Side-chain substitutions in a nanobody directed at an HGH1 homolog

The target is the protein HGH1 homolog of Rhagoletis pomonella.

Target sequence: MANAETSEDAHTATIKELITFMHPTQRLDLKAVALTHVLSLTGSEEGKKAILTLDDVLVALFNLTNDDNHTVAKDAILSLINLSAEGEGAIRVYETAKSLIPVRRYFYIFA

Starting nanobody, numbered sequentially along the chain: QVQLVESGGGLVQAGASLRLSCAASGSISNFSPSIVGWYRQAPGKQRELVAAIFRASGYTNYADSVKGRFTISRDRAKNMVYLQMNSLKPEDTAVYYCNFNARRGGEQYDSWGQGTQVTVSS

Computed backbone of the complex, before any changes:
Amino acid sequence: MANAETSEDAHTATIKELITFMHPTQRLDLKAVALTHVLSLTGSEEGKKAILTLDDVLVALFNLTNDDNHTVAKDAILSLINLSAEGEGAIRVYETAKSLIPVRRYFYIFA
Amino acid sequence: QVQLVESGGGLVQAGASLRLSCAASGSISNFSPSIVGWYRQAPGKQRELVAAIFRASGYTNYADSVKGRFTISRDRAKNMVYLQMNSLKPEDTAVYYCNFNARRGGEQYDSWGQGTQVTVSS
Repeated sequence: MANAETSEDAHTATIKELITFMHPTQRLDLKAVALTHVLSLTGSEEGKKAILTLDDVLVALFNLTNDDNHTVAKDAILSLINLSAEGEGAIRVYETAKSLIPVRRYFYIFA
Repeated sequence: QVQLVESGGGLVQAGASLRLSCAASGSISNFSPSIVGWYRQAPGKQRELVAAIFRASGYTNYADSVKGRFTISRDRAKNMVYLQMNSLKPEDTAVYYCNFNARRGGEQYDSWGQGTQVTVSS
């Protein structure tokens, strides 16, 4: 099956792979590489659409906004800004932020 | 278990080309997604990422110092990753290492080769 050759399928498969390397405990250089590609995808309508179909990417981006490495944190923030620039993206980013705030605050306090 | 063997290093003149190979063996098919990277370490310097490729998707990333001169590629059927190095400069002199990294079931798998020496004379 040639799903990786279609634009939308190729983006979705790529994004699922990138998420694997966006874990907060991931080795920094790999995390940074994965995030660079996510940020690049937010520069196109097709890339934004693919990201917005995958809740796990939005969660991963939010988790990285507080990363100890400032470049990783900045790229995560820029990615979320790009995703929230238009209606559907703004709604999805806002809803994801709302669902995470109590859990993250709780872990931060007790971690 | 993934084992990595680098090859293709050597001594060359500035401006020359070399192609490094990273042969992966073992259970590599069990680790998708995974990333393979080429790193280099010059004497007295820290190891640095040169190029990386996401094994399933084929996405690539390059250090600024090698962009336009080096190309990473893969042959999934042969479990090979390559680094084509063109327009070599003396500052490219280093030991080059291949790295495989994957996450599966919450575990991180990280394997390194033994390295291959690249020496570029002026």

All structures and effects on binding described here are computed predictions, and none has been measured.

(1) The starting nanobody is the initial reference. N99L replaces a CDR3 asparagine that hydrogen-bonds to target R27. The mutant is predicted to be about as good a binder as the reference, and is not retained. Leucine rests against R27, so nonpolar contact may compensate for the lost bond.

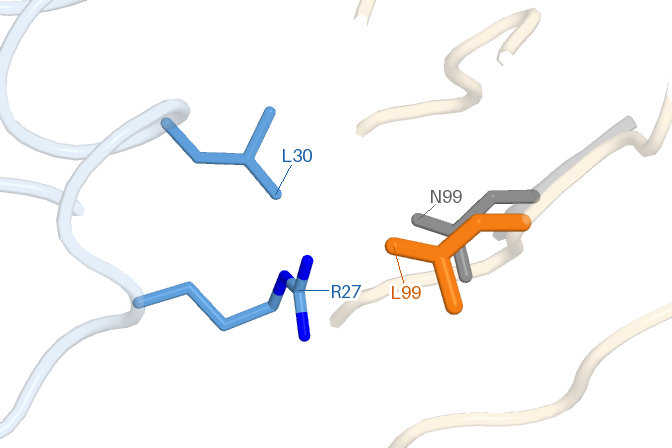
N99L beside target R27 and L30, with the old side chain gray, the new one orange and target residues blue. The close-ups each come from a single predicted structure, whose polar contacts are dashed; the text counts only contacts that most of the models share.

(2) P33L, F54L and S57Y are combined. In CDR1, P33 touches target E17 and T20. In CDR2, F54 lies against helical target residues E17, L18, V33, A34 and H37, while S57 touches T14 and hydrogen-bonds to E17 through side chain and backbone. The predicted effect is a large reduction in binding. No reliable binding geometry emerges, and no single substitution can be blamed.

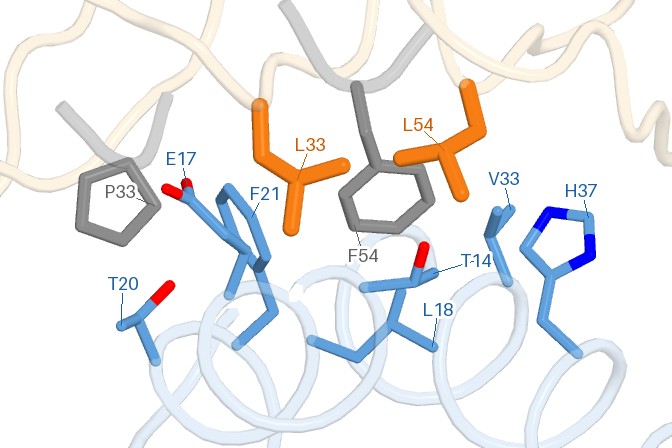
F54L and P33L near target E17, L18, T20 and V33.

(3) F54R and S57Y alter the same CDR2 sites, joined by R103T in CDR3, where arginine contacts target T20 and H23. In models of the complex, this mutant binds far less favorably than the reference. Its placement is uncertain. A charge on the largely nonpolar patch beneath binder position 54 is a plausible, though unisolated, cause.

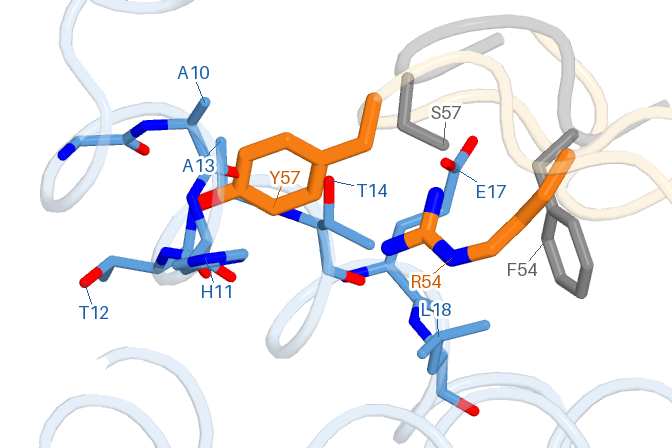
F54R and S57Y laid onto the reference pose, near target A13, T14, E17 and L18.

(4) S34P changes a CDR1 serine that only grazes target E17 and F21. The mutant is predicted to be a worse binder than the reference. Proline presses on both residues and binder S57 gains a hydrogen bond to target H37, but binder P33 and F54 lose contact with E17, and F54 also with A34. Proline's constrained backbone may displace these neighbors.

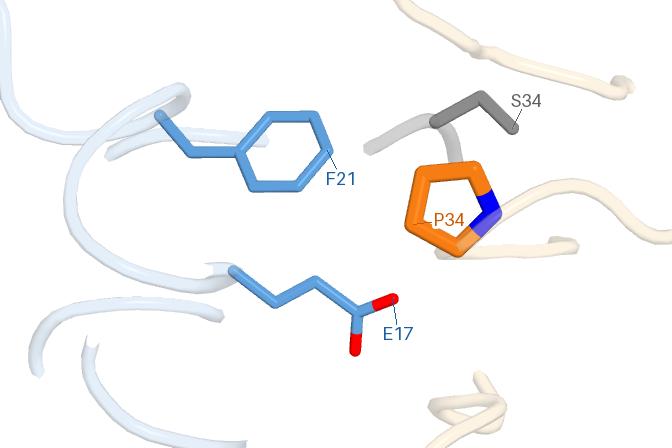
S34P beside target E17 and F21.

(5) F54D alone exchanges the ring lying on target L18, V33 and A34 for a carboxylate. Its expected effect is to reduce binding sharply. The complex cannot be modelled with confidence. Aspartate probably covers the nonpolar surface poorly, and may also be repelled by target E17.

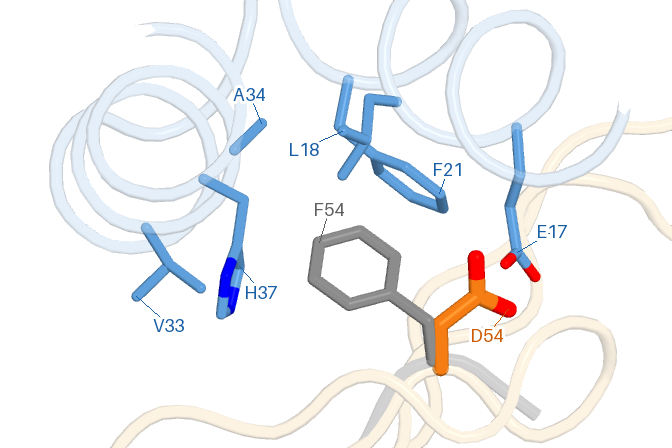
F54D laid onto the reference pose, among target E17, L18, V33, A34 and H37.

(6) F54N puts a neutral amide in place of the same ring. In the modelled complex, the mutant binds much less favorably than the reference. Again no dependable arrangement is found. Charge alone therefore cannot explain the losses at this position, and the missing hydrophobic bulk is the likelier common cause.

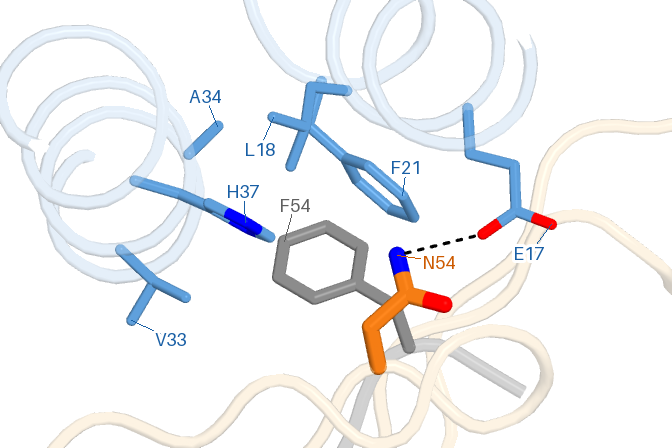
F54N among target L18, F21, V33 and A34.

(7) S57Y alone replaces the serine that touches target T14 and bonds to E17. The mutant is predicted to bind about as well as the reference, which stands. Tyrosine lies on target A13 and E17 and keeps the backbone bond, while binder Q108 loses its bond to target Q26. By itself, S57Y does not account for mutants 2 and 3.

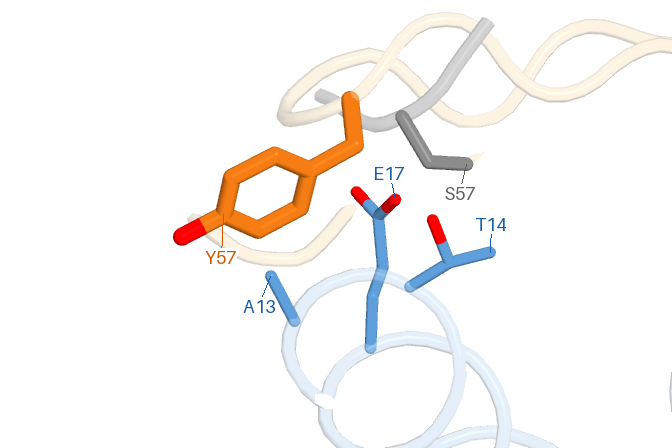
S57Y beside target A13, T14 and E17.

(8) I35F, Y59H and R103L are combined. I35 in CDR1 contacts target F21 and L30, Y59 in CDR2 contacts H37, and R103 contacts T20 and H23. Together the substitutions reduce predicted binding. Binder F35 and H59 keep their partners, whereas L103 reaches only T20. Losing H23 may matter, as may crowding by the new ring, but the effects are not separable.

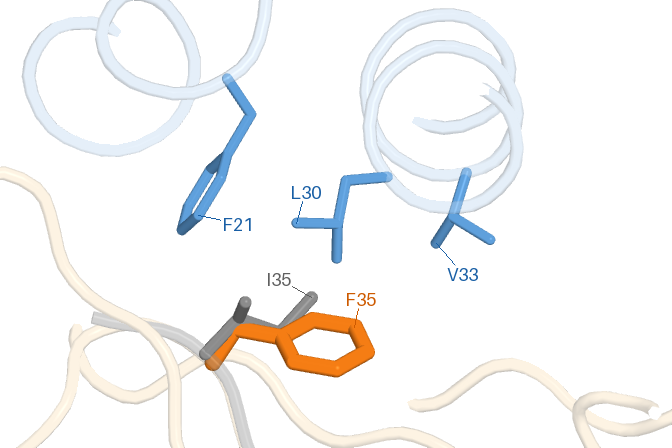
I35F against target F21, L30 and V33.

(9) Q108E acidifies a CDR3 glutamine that hydrogen-bonds to Q26 in a target loop. In models, the mutant binds more favorably than the reference, and takes its place. E108 only brushes target Q26 and R27, but binder N101 and R103 gain hydrogen bonds to Q26. The benefit may come from this rearrangement and from placing negative charge near R27.

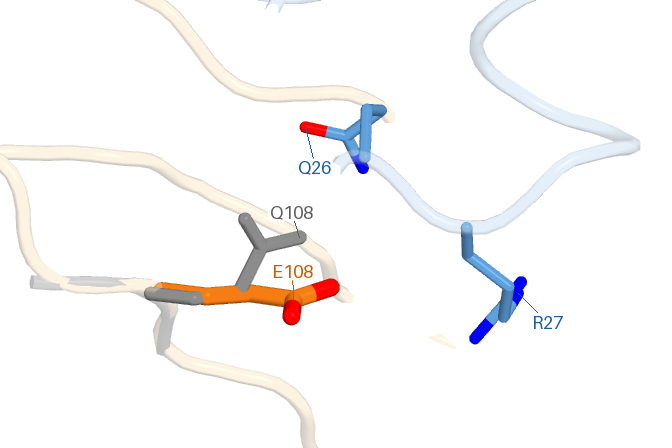
Q108E beside target Q26 and R27.

(10) P33L, I35N and R103S are made together. P33 touches target E17 and T20, I35 touches F21 and L30, and R103 now lies on T20 and H23 and hydrogen-bonds to H23, T25 and Q26. The mutant is predicted to be a worse binder than the reference. Binder L33 and N35 keep their partners, but S103 scarcely reaches the target, and binder N101 trades its Q26 bond for contact with F21. Fewer bonds to the loop and a polar group on nonpolar surface could both contribute.

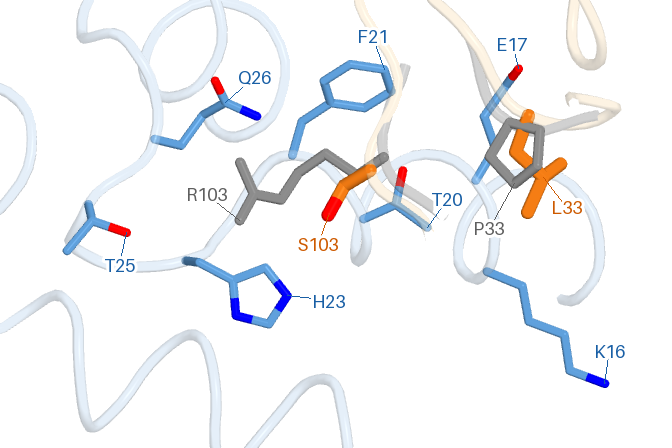
R103S and P33L near target E17, T20, H23, T25 and Q26.

(11) S57A removes the hydroxyl that bonds to target E17. This does essentially nothing to predicted binding, and the reference is unchanged. Alanine keeps the T14 contact and the backbone bond to E17. Binder S34 and E108 gain bonds to target E17 and Q26 respectively, while R103 loses its bond to T25. The hydroxyl appears dispensable.

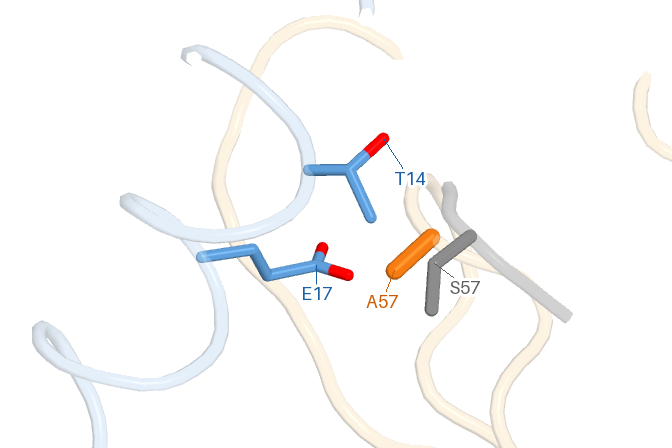
S57A beside target T14 and E17.

(12) D110E lengthens the CDR3 acid that forms a salt bridge with target R27. In the computed complex, the mutant binds less favorably than the reference. The bridge persists, so the contacts do not explain the loss. The longer side chain may be costlier to hold in place.

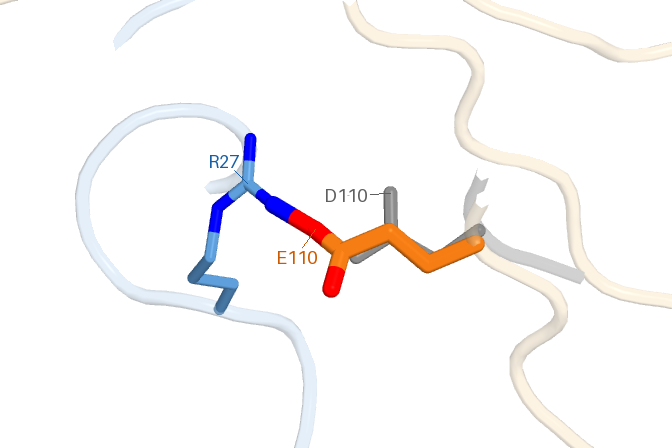
D110E beside target R27.

(13) S57N places an amide where serine meets target T14 and E17. The mutant is expected to be as good a binder as the reference, and is not adopted. Asparagine touches both residues and keeps both kinds of bond to E17, while binder R103 loses its bond to target T25. The backbone bond, shared by every residue tested here, may be what counts.

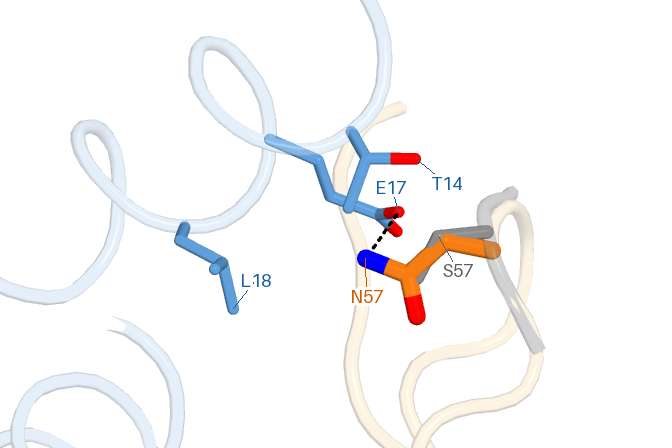
S57N near target T14, E17 and L18.

(14) Y59T shrinks a tyrosine that in the current reference lies on target T14, L18 and H37. The substitution improves predicted binding and is carried forward. Threonine touches only H37, and binder E108 gains a hydrogen bond to target Q26. Fewer local contacts do not readily explain a gain, but the ring may have fitted awkwardly against the helices.

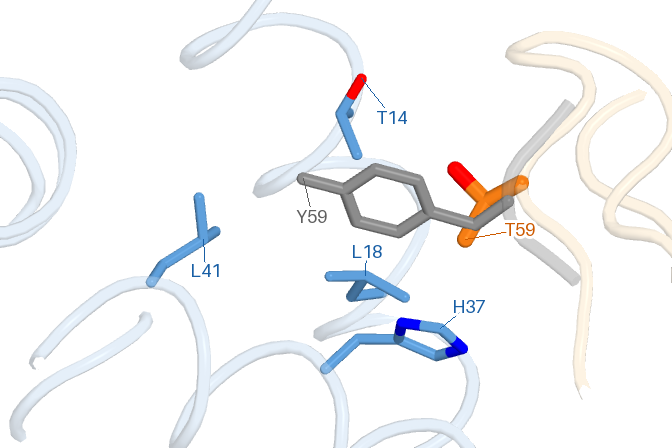
Y59T near target T14, L18, H37 and L41.

(15) N61H changes a CDR2 asparagine that rests on target V33. In models, the mutant binds about as favorably as the reference, which is kept. Histidine adds contacts with target T36 and H37 and a hydrogen bond to H37. The cost of shedding water from these polar groups may offset the additions.

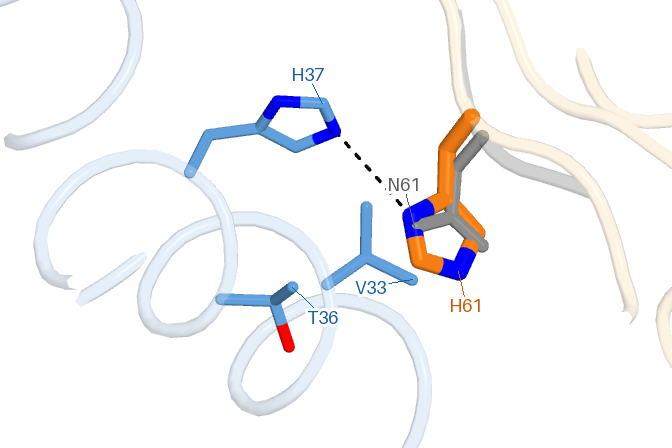
N61H beside target V33, T36 and H37.

(16) A56K, T59L and A102S are combined. In CDR2, the A56 backbone bonds to target E17 and T59 touches H37, while A102 in CDR3 grazes F21. The mutant is predicted to be a better binder and becomes the reference. Binder K56 keeps the backbone bond, S102 remains marginal, and L59 spans target T14, L18 and H37. Binder F54 and N61 gain contact with H37, and N61 also bonds to it. Leucine may fill the site better than threonine without a ring's bulk, and lysine may complement E17, but neither is tested alone.

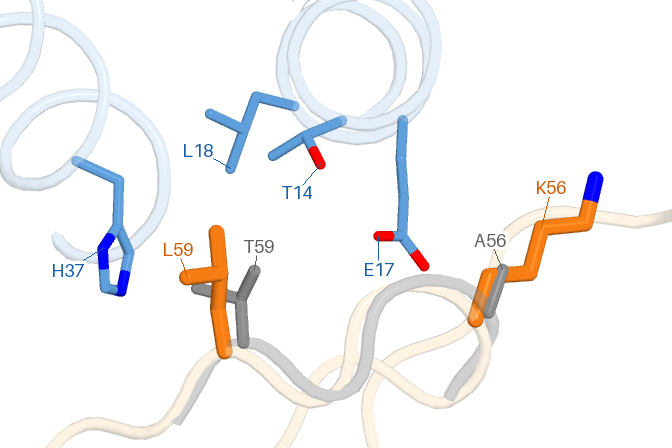
T59L and A56K near target T14, E17, L18 and H37.

This last mutant is the best design overall. It carries A56K, Y59L, A102S and Q108E, has a confidently modelled interface, and is predicted to bind far better than the starting nanobody.

Final sequence: QVQLVESGGGLVQAGASLRLSCAASGSISNFSPSIVGWYRQAPGKQRELVAAIFRKSGLTNYADSVKGRFTISRDRAKNMVYLQMNSLKPEDTAVYYCNFNSRRGGEEYDSWGQGTQVTVSS

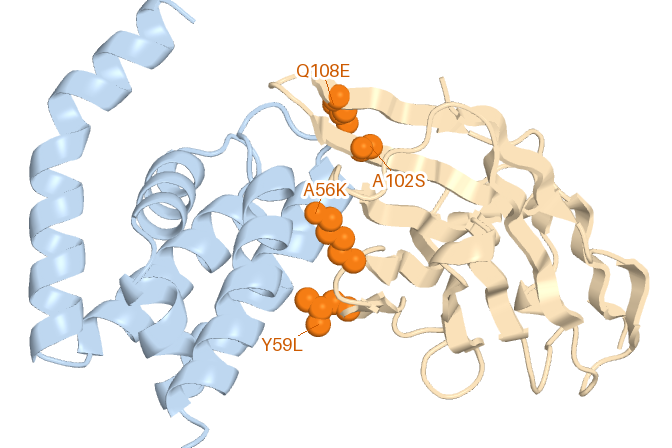
The final complex, with the target pale blue, the binder pale orange and side chains that differ from the start as orange spheres.

Against this target, the predictions favor hydrophobic coverage of the helices. Binder F54 is the clearest requirement, lying on target L18, F21, V33, A34 and H37. Small polar or charged residues there are best avoided, and leucine and arginine appear only in much poorer combinations. Binder I35 covers target F21 and L30, and position 59 seems to prefer a compact, nonaromatic side chain. Target E17 accepts backbone bonds from binder positions 56 and 57, the latter tolerating varied side chains.

Around the target loop, the predictions favor polar partners: binder D110 for R27, E108 and N101 for Q26, and the unvaried framework Y39 for R27 and D29. Binder R103 is worth keeping, although its replacement is never tested alone. Proline at binder position 34 and glutamate at 110 are disfavored, while leucine at 99 and histidine at 61 offer no predicted gain.